Biochemist: How does a small helical protein grip a surface that mixes exposed proline, alanine and tyrosine with charges of both signs? That is the problem at this site on the ferric uptake regulation protein from Alcaligenaceae.

The target sequence is: MVLTKPVLSTQEFLQQAEEISESRGKRMTPIRKQVLAIIATDERCMKAYEILEAMQKDFPSSKPATVYRALEFLETEGFIHRLDALNGWTACNDLDIHGHDHNLLIVCTQCGLVAEVDAPDVSHKLQALISQTGFKQNSAQTEIRATCLKCNQQDNSN

The starting minibinder, 87 residues long, is: PLPPPTDEQMRRLMEAMDRLRMAERRGGLSPEEREAFRMFLEGDEEDDEEVLRALLRAMRRSSPKRRRRLYYLYMYQYMMMQQRQQQ

Structure prediction before any mutation:
């Protein structure tokens, strides 16, 4: 109940994203598909330069601007999330719900593993507390820096 | 022959591009800054000198923080132009 991973395979996720994009009158170009595929294949946060390197295997002429434009598109459409803790990107776990703004993003700062947790009660309480300070939360998601179980155990074992 | 940009140079470039886009979304870019950023994102190889000139023009009128971000774009463009001239 605490953590929910998508049940979709990477291929099913990509197909769903393309269908959503087409229903919005947008096109999943080959570059957009490949960038999304790279990000969705890894459960770790992917940095932009890692994405560019992976892109160059199939698209040797890929430029930073091209990758950046694809990242902006995918983020705007809600297919990926930007993670400030590591200056990187992760795939969205749930593409079915527009305006799903109650998710918490938990990021392992050591290995980049990401967990996306649907926690509306916690998110509502957090928003209420923020409002009491006179601040307004700018992002739909709350990012939490943490250490995953594997990294915590490896630190003790080394 | 110049080497390709390092991982750190790419990280700084991508962060600078992100910060410029955020500033653009808030209406915080001057006309010169907006044009230089657009030309950097959309320019062809034949536009190298024009992109560099637009970036320099924008940097001269920008705050120190914004100028550093534009500088990363300038350096990348310059390195790419130099690599093409040496081939």

Structural biologist: It has to cover the nonpolar groups while accommodating the charges. The starting design mainly uses helix 1, with help from helices 2 and 4. Every structure and outcome here is a computed view of the interface, not a laboratory measurement.

Biochemist: Each round alters the running best, initially the starting design. What comes of M10E, D18K and Y76M in round one?

Structural biologist: Binder Met10 and Tyr76 rest on target Pro64, and binder Asp18 pairs with target Arg82. The variant is inferior by the score and has no reliable pose. A carboxylate beside proline and a lysine facing arginine could both hurt, but their effects aren't separated.

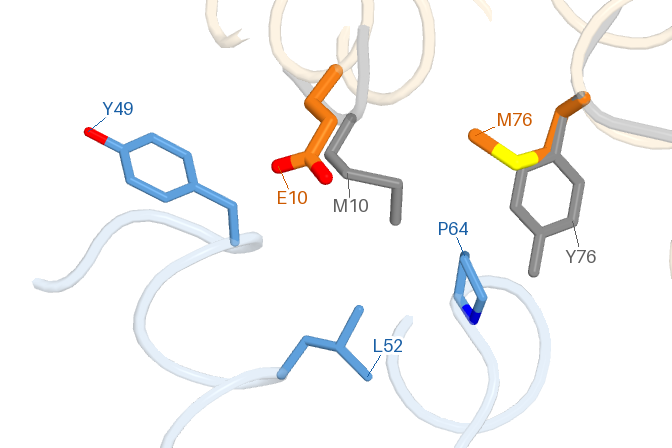
M10E and Y76M, laid onto the earlier pose near target Tyr49, Leu52 and Pro64, with old side chains gray, new ones orange and target residues blue. Each close-up shows one of several predicted models, with close polar atoms joined by dashes; some don't hold up in repeat predictions, and the text doesn't count them.

Biochemist: What about L13Y in round two?

Structural biologist: Leu13, on binder helix 1, also lies against target Pro64. The change is computed to be unfavorable, and the binder's placement becomes uncertain. Tyrosine can stack on proline, but may be too bulky here.

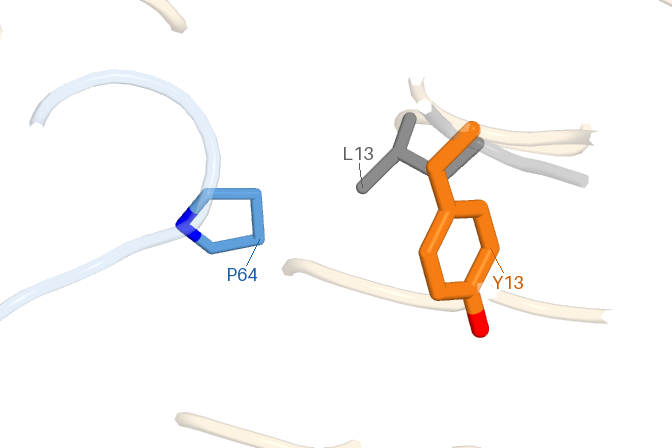
L13Y beside target Pro64.

Biochemist: Round three combines M10K, L13M and M17W.

Structural biologist: Binder Met10 and Leu13 touch target Pro64, while binder Met17 meets target Tyr68. The modelled interaction gets weaker, with no dependable contacts to inspect. Either the new charge or the large indole might disrupt this nonpolar patch.

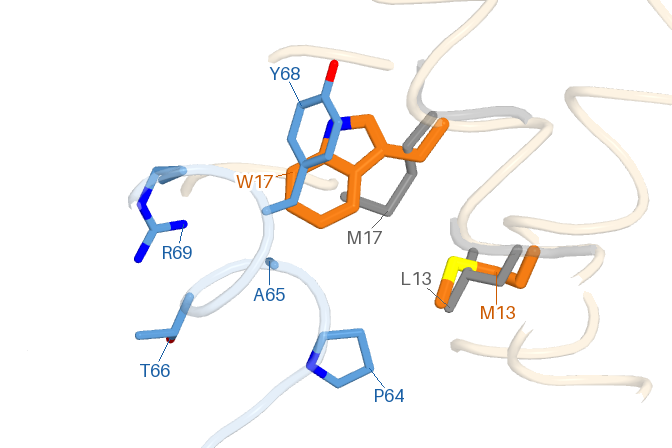
M17W and L13M, laid onto the earlier pose near target Pro64, Ala65 and Tyr68.

Biochemist: And round four, with L13F, D18T and F40L?

Structural biologist: Leu13 covers target Pro64, Asp18 bridges to target Arg82, and Phe40 on binder helix 2 grazes target Ala65. By the score, this combination is inferior. Its pose is unresolved, though threonine cannot keep the salt bridge and phenylalanine may crowd the proline.

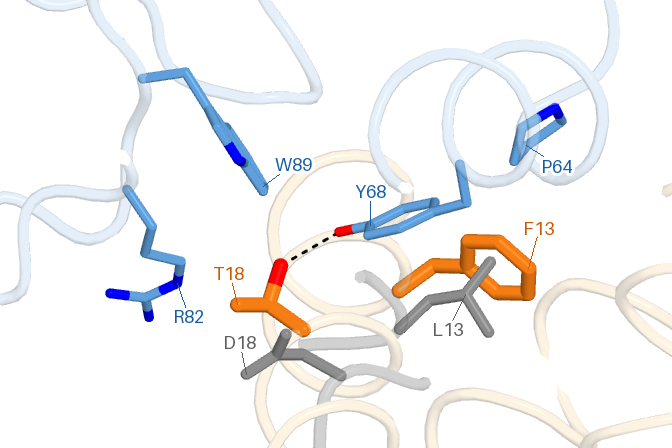
D18T and L13F with target Pro64, Tyr68, Arg82 and Trp89.

Biochemist: How does L41R fare in round five?

Structural biologist: Leu41, on binder helix 2, sits against target Ala65 and Tyr68 and makes a backbone hydrogen bond to target Arg69. Arginine is computed to be unfavorable. No clear binding mode emerges; plausibly it gives up nonpolar packing and brings positive charge too near that target arginine.

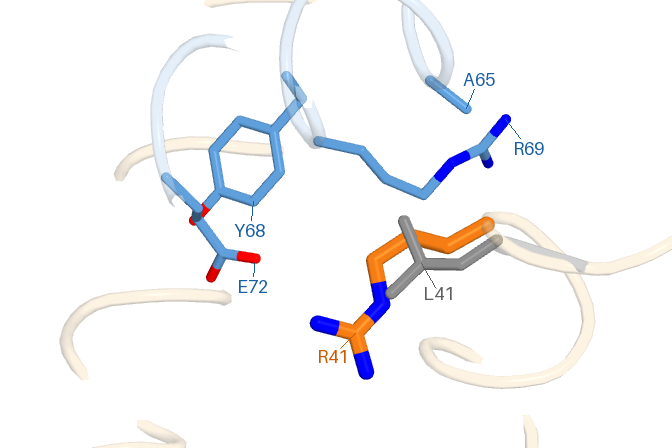
L41R among target Ala65, Tyr68, Arg69 and Glu72.

Biochemist: Round six brings L13P, M17H and Y76F.

Structural biologist: Binder Leu13 and Tyr76 contact target Pro64, and binder Met17 contacts target Tyr68. The modelled interaction weakens, so the starting design remains the running best. The variant cannot be placed with confidence. Proline within helix 1 is a suspect, since it lacks the amide hydrogen that helical bonding uses.

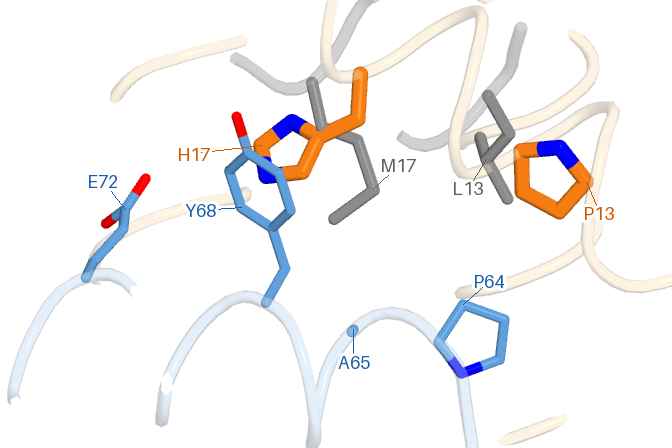
M17H and L13P near target Pro64, Ala65, Tyr68 and Glu72.

Biochemist: What does M22Q do in round seven?

Structural biologist: Met22, on binder helix 1, has no consistent target partner. The variant is far superior by the score and becomes the running best. Gln22 lies against target Arg82, while binder Met14 gains target Leu52 and binder Asp18 gains target Tyr68. A polar amide probably suits the arginine's surroundings better than methionine, and may help the whole helix settle.

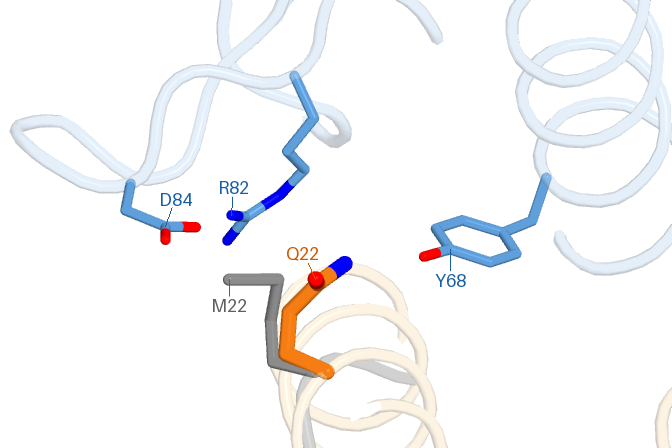
M22Q, with the old binder laid onto the new pose, near target Tyr68, Arg82 and Asp84.

Biochemist: Round eight adds M17W alone to that design.

Structural biologist: Binder Met17 now nestles among target Pro64, Ala65 and Tyr68. The modelled interaction gets much weaker, and a trustworthy pose is lost. The rigid indole is probably too big for a space that a flexible chain can fill.

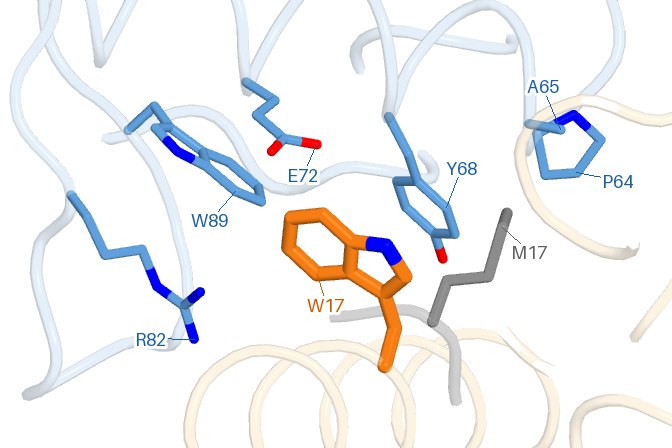
M17W with target Pro64, Ala65, Tyr68 and their neighbors.

Biochemist: And R25K in round nine?

Structural biologist: Arg25, on binder helix 1, forms a salt bridge with target Glu75. Lysine is inferior by the score and is not kept. Yet the bridge survives, and binder Arg38 gains another with target Glu72, so the contacts don't explain the result.

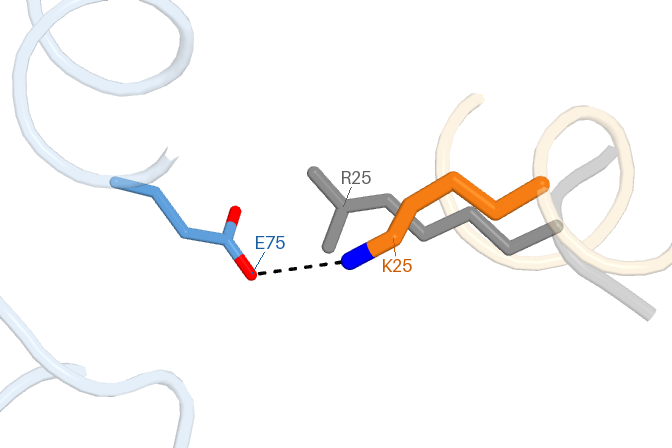
R25K opposite target Glu75.

Biochemist: Round ten groups M17L, R21H and R25K.

Structural biologist: Met17 touches target Pro64, Ala65 and Tyr68. Binder Arg21 leans on target Tyr68 and Glu72, forming a salt bridge with the latter, and Arg25 pairs with target Glu75. The set is computed to be favorable, and all three changes join Gln22 in the running best.

Leu17 keeps target Pro64 and Tyr68, Lys25 keeps the bridge, and His21 both touches and hydrogen-bonds to target Tyr68 and Glu72. Binder Leu41 gains contact with that tyrosine and binder Arg38 pairs with that glutamate, although binder Glu24 also brings a like charge near it. Histidine's compact, polar ring may account for the gain, but this round doesn't isolate it.

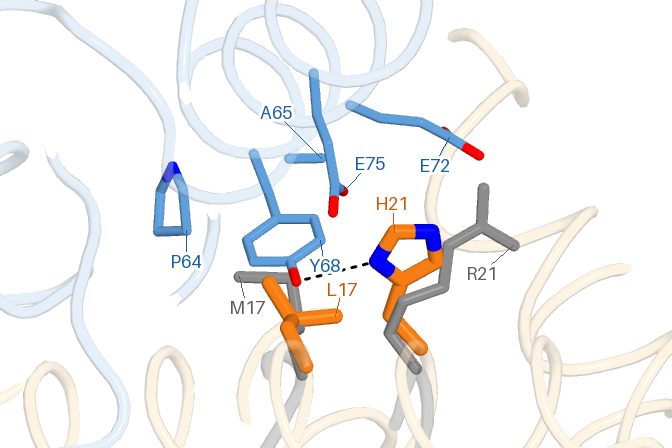
R21H and M17L along target Pro64, Ala65, Tyr68, Glu72 and Glu75.

Biochemist: What happens with L13A in round eleven?

Structural biologist: Binder Leu13 still rests on target Pro64. The variant is about level by the score, and the running best keeps leucine. Alanine only brushes the proline, while binder Met10 picks up target Leu52 and binder Met80 picks up target Lys63. Those contacts may compensate, or the leucine may contribute little.

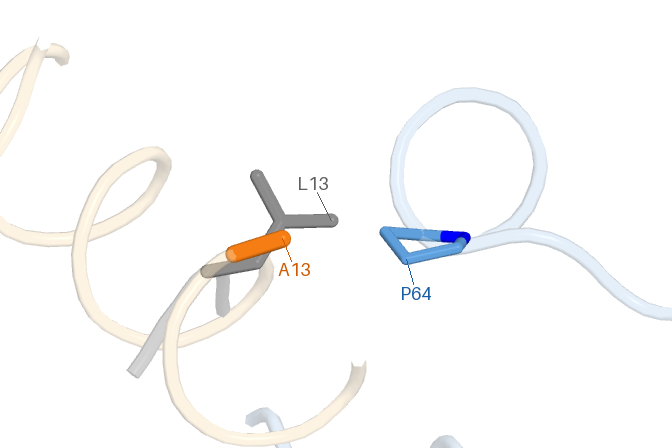
L13A next to target Pro64.

Biochemist: Round twelve is K25V.

Structural biologist: Binder Lys25 pairs with target Glu75. Valine is computed to be strongly unfavorable. It finds no lasting partner, and target Tyr68 loses both its hydrogen bond with binder His21 and its packing with binder Leu41. The charge pair may anchor this end of the helix, and valine's branching also suits helices poorly.

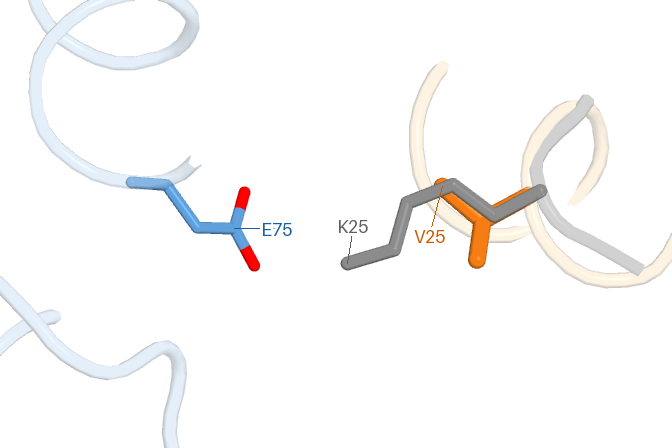
K25V near target Glu75.

Biochemist: How about H21K in round thirteen?

Structural biologist: Binder His21 hydrogen-bonds to target Tyr68 and Glu72. With lysine, the modelled interaction gets far weaker. Lys21 touches both and forms a salt bridge with the glutamate, but the histidine's hydrogen bonds go, as does binder Arg38's bridge. This suggests that hydrogen-bond geometry matters more here than positive charge.

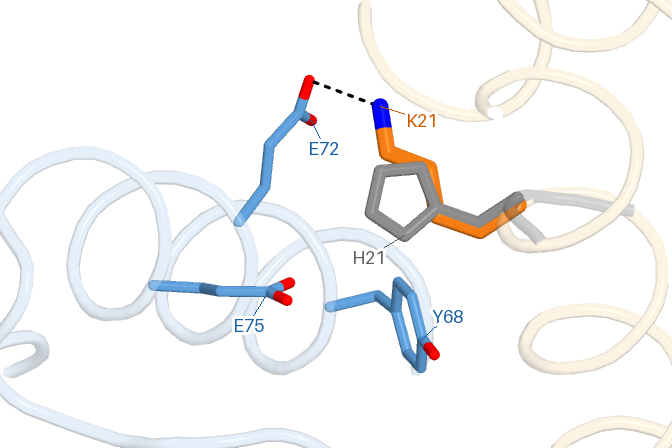
H21K facing target Tyr68, Glu72 and Glu75.

Biochemist: Round fourteen takes H21K together with Q22G and Q77Y.

Structural biologist: His21 engages target Tyr68 and Glu72, Gln22 meets target Arg82, and Gln77 on binder helix 4 has no regular contact. The result is far inferior by the score. Lys21 again pairs with the glutamate, neither Gly22 nor Tyr77 holds the target, and binder Asp18 loses its packing against target Tyr68. The lysine could suffice to explain this, though glycine may also loosen the helix.

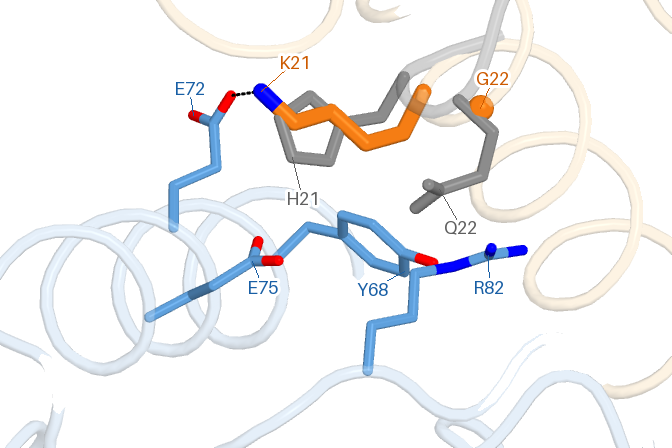
H21K and Q22G with target Tyr68, Glu72, Glu75 and Arg82.

Biochemist: What of M14K, K25Y and L41T in round fifteen?

Structural biologist: Met14 fits among target Ala48, Tyr49, Leu52 and Pro64; Lys25 pairs with target Glu75; Leu41 covers target Ala65, Tyr68 and Arg69. Together the changes are computed to be highly unfavorable, leaving no credible pose. Burying a charge, removing a salt bridge and shrinking a nonpolar contact could each contribute.

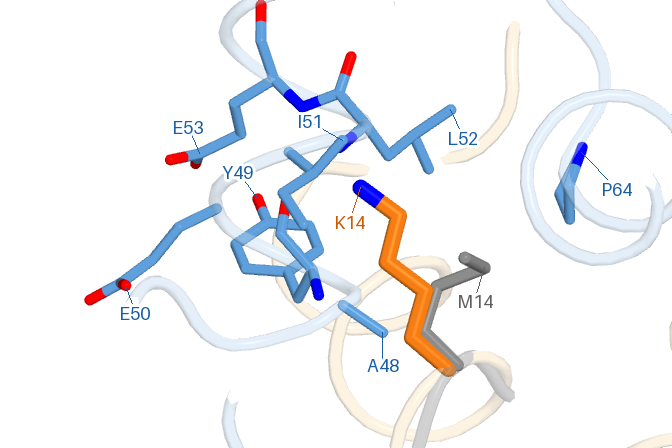
M14K, laid onto the earlier pose near target Ala48, Tyr49, Leu52 and Pro64.

Biochemist: Round sixteen has R11M, F40N and L41Q.

Structural biologist: Binder Arg11 lies along target Tyr49, Phe40 skims target Ala65, and Leu41 covers target Ala65, Tyr68 and Arg69. The modelled interaction becomes much weaker, and the arrangement is uncertain. Two polar amides may spoil helix 2's nonpolar face, but losing the binder's arginine could matter too.

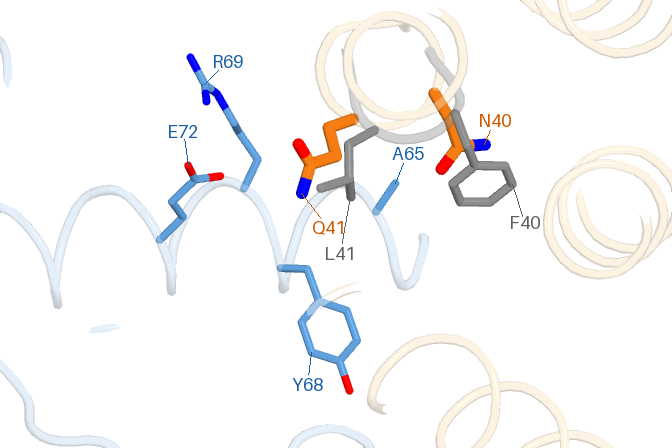
L41Q and F40N beside target Ala65, Tyr68, Arg69 and Glu72.

Biochemist: And L17M, H21R and Q22D in round seventeen?

Structural biologist: Leu17 touches target Pro64 and Tyr68, His21 bonds to target Tyr68 and Glu72, and Gln22 rests on target Arg82. By the score, the variant is far inferior. Met17 contacts target Ala65 and Tyr68, while Arg21 pairs with the glutamate but misses the tyrosine. Asp22 makes no stable contact, despite a charge complementary to target Arg82. The lost histidine and glutamine contacts are both plausible causes.

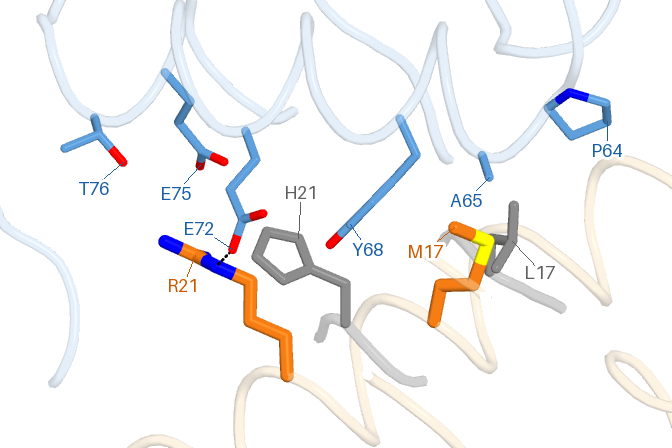
H21R and L17M near target Pro64, Ala65, Tyr68 and Glu72.

Biochemist: Which design is best overall?

Structural biologist: The one from round ten, carrying M17L, R21H, M22Q and R25K. It is far superior to the start by the score, and its interface is confidently predicted.

Its sequence is: PLPPPTDEQMRRLMEALDRLHQAEKRGGLSPEEREAFRMFLEGDEEDDEEVLRALLRAMRRSSPKRRRRLYYLYMYQYMMMQQRQQQ

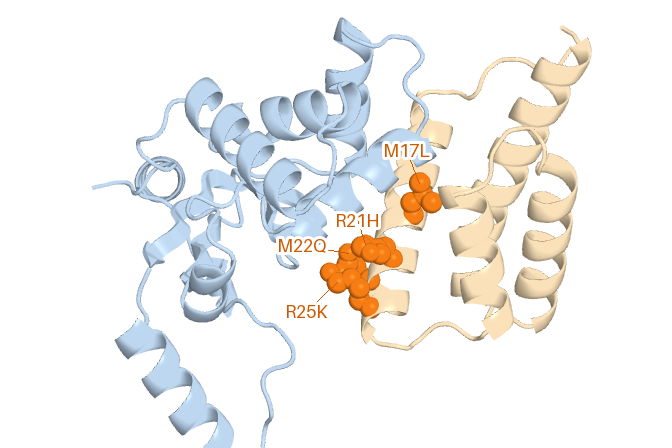
The final complex, with the target pale blue, the binder pale orange and side chains that differ from the start as orange spheres.

Biochemist: So what does this target want from a binder?

Structural biologist: The predictions favor a helix that runs from nonpolar to polar. Binder Met10, Met14 and Leu17, supported by Leu41 and Tyr76, cover the patch around target Tyr49, Pro64 and Tyr68. Farther along, binder Asp18 pairs with target Arg82 and hydrogen-bonds to target Tyr68. Single changes give the clearest support to three polar choices on the binder: histidine at 21 for target Tyr68 and Glu72, glutamine at 22 against target Arg82, and a positive side chain at 25 for target Glu75.

On the binder, the predictions disfavor tryptophan at 17, lysine at 21, valine at 25, arginine at 41 and tyrosine at 13, where alanine is tolerated. Charges at 10 and 14 also look risky, though they appear only in combinations. Overall, they favor moderately sized nonpolar side chains over the patch and well-placed polar groups beside it, since an opposite charge alone does not ensure a better fit.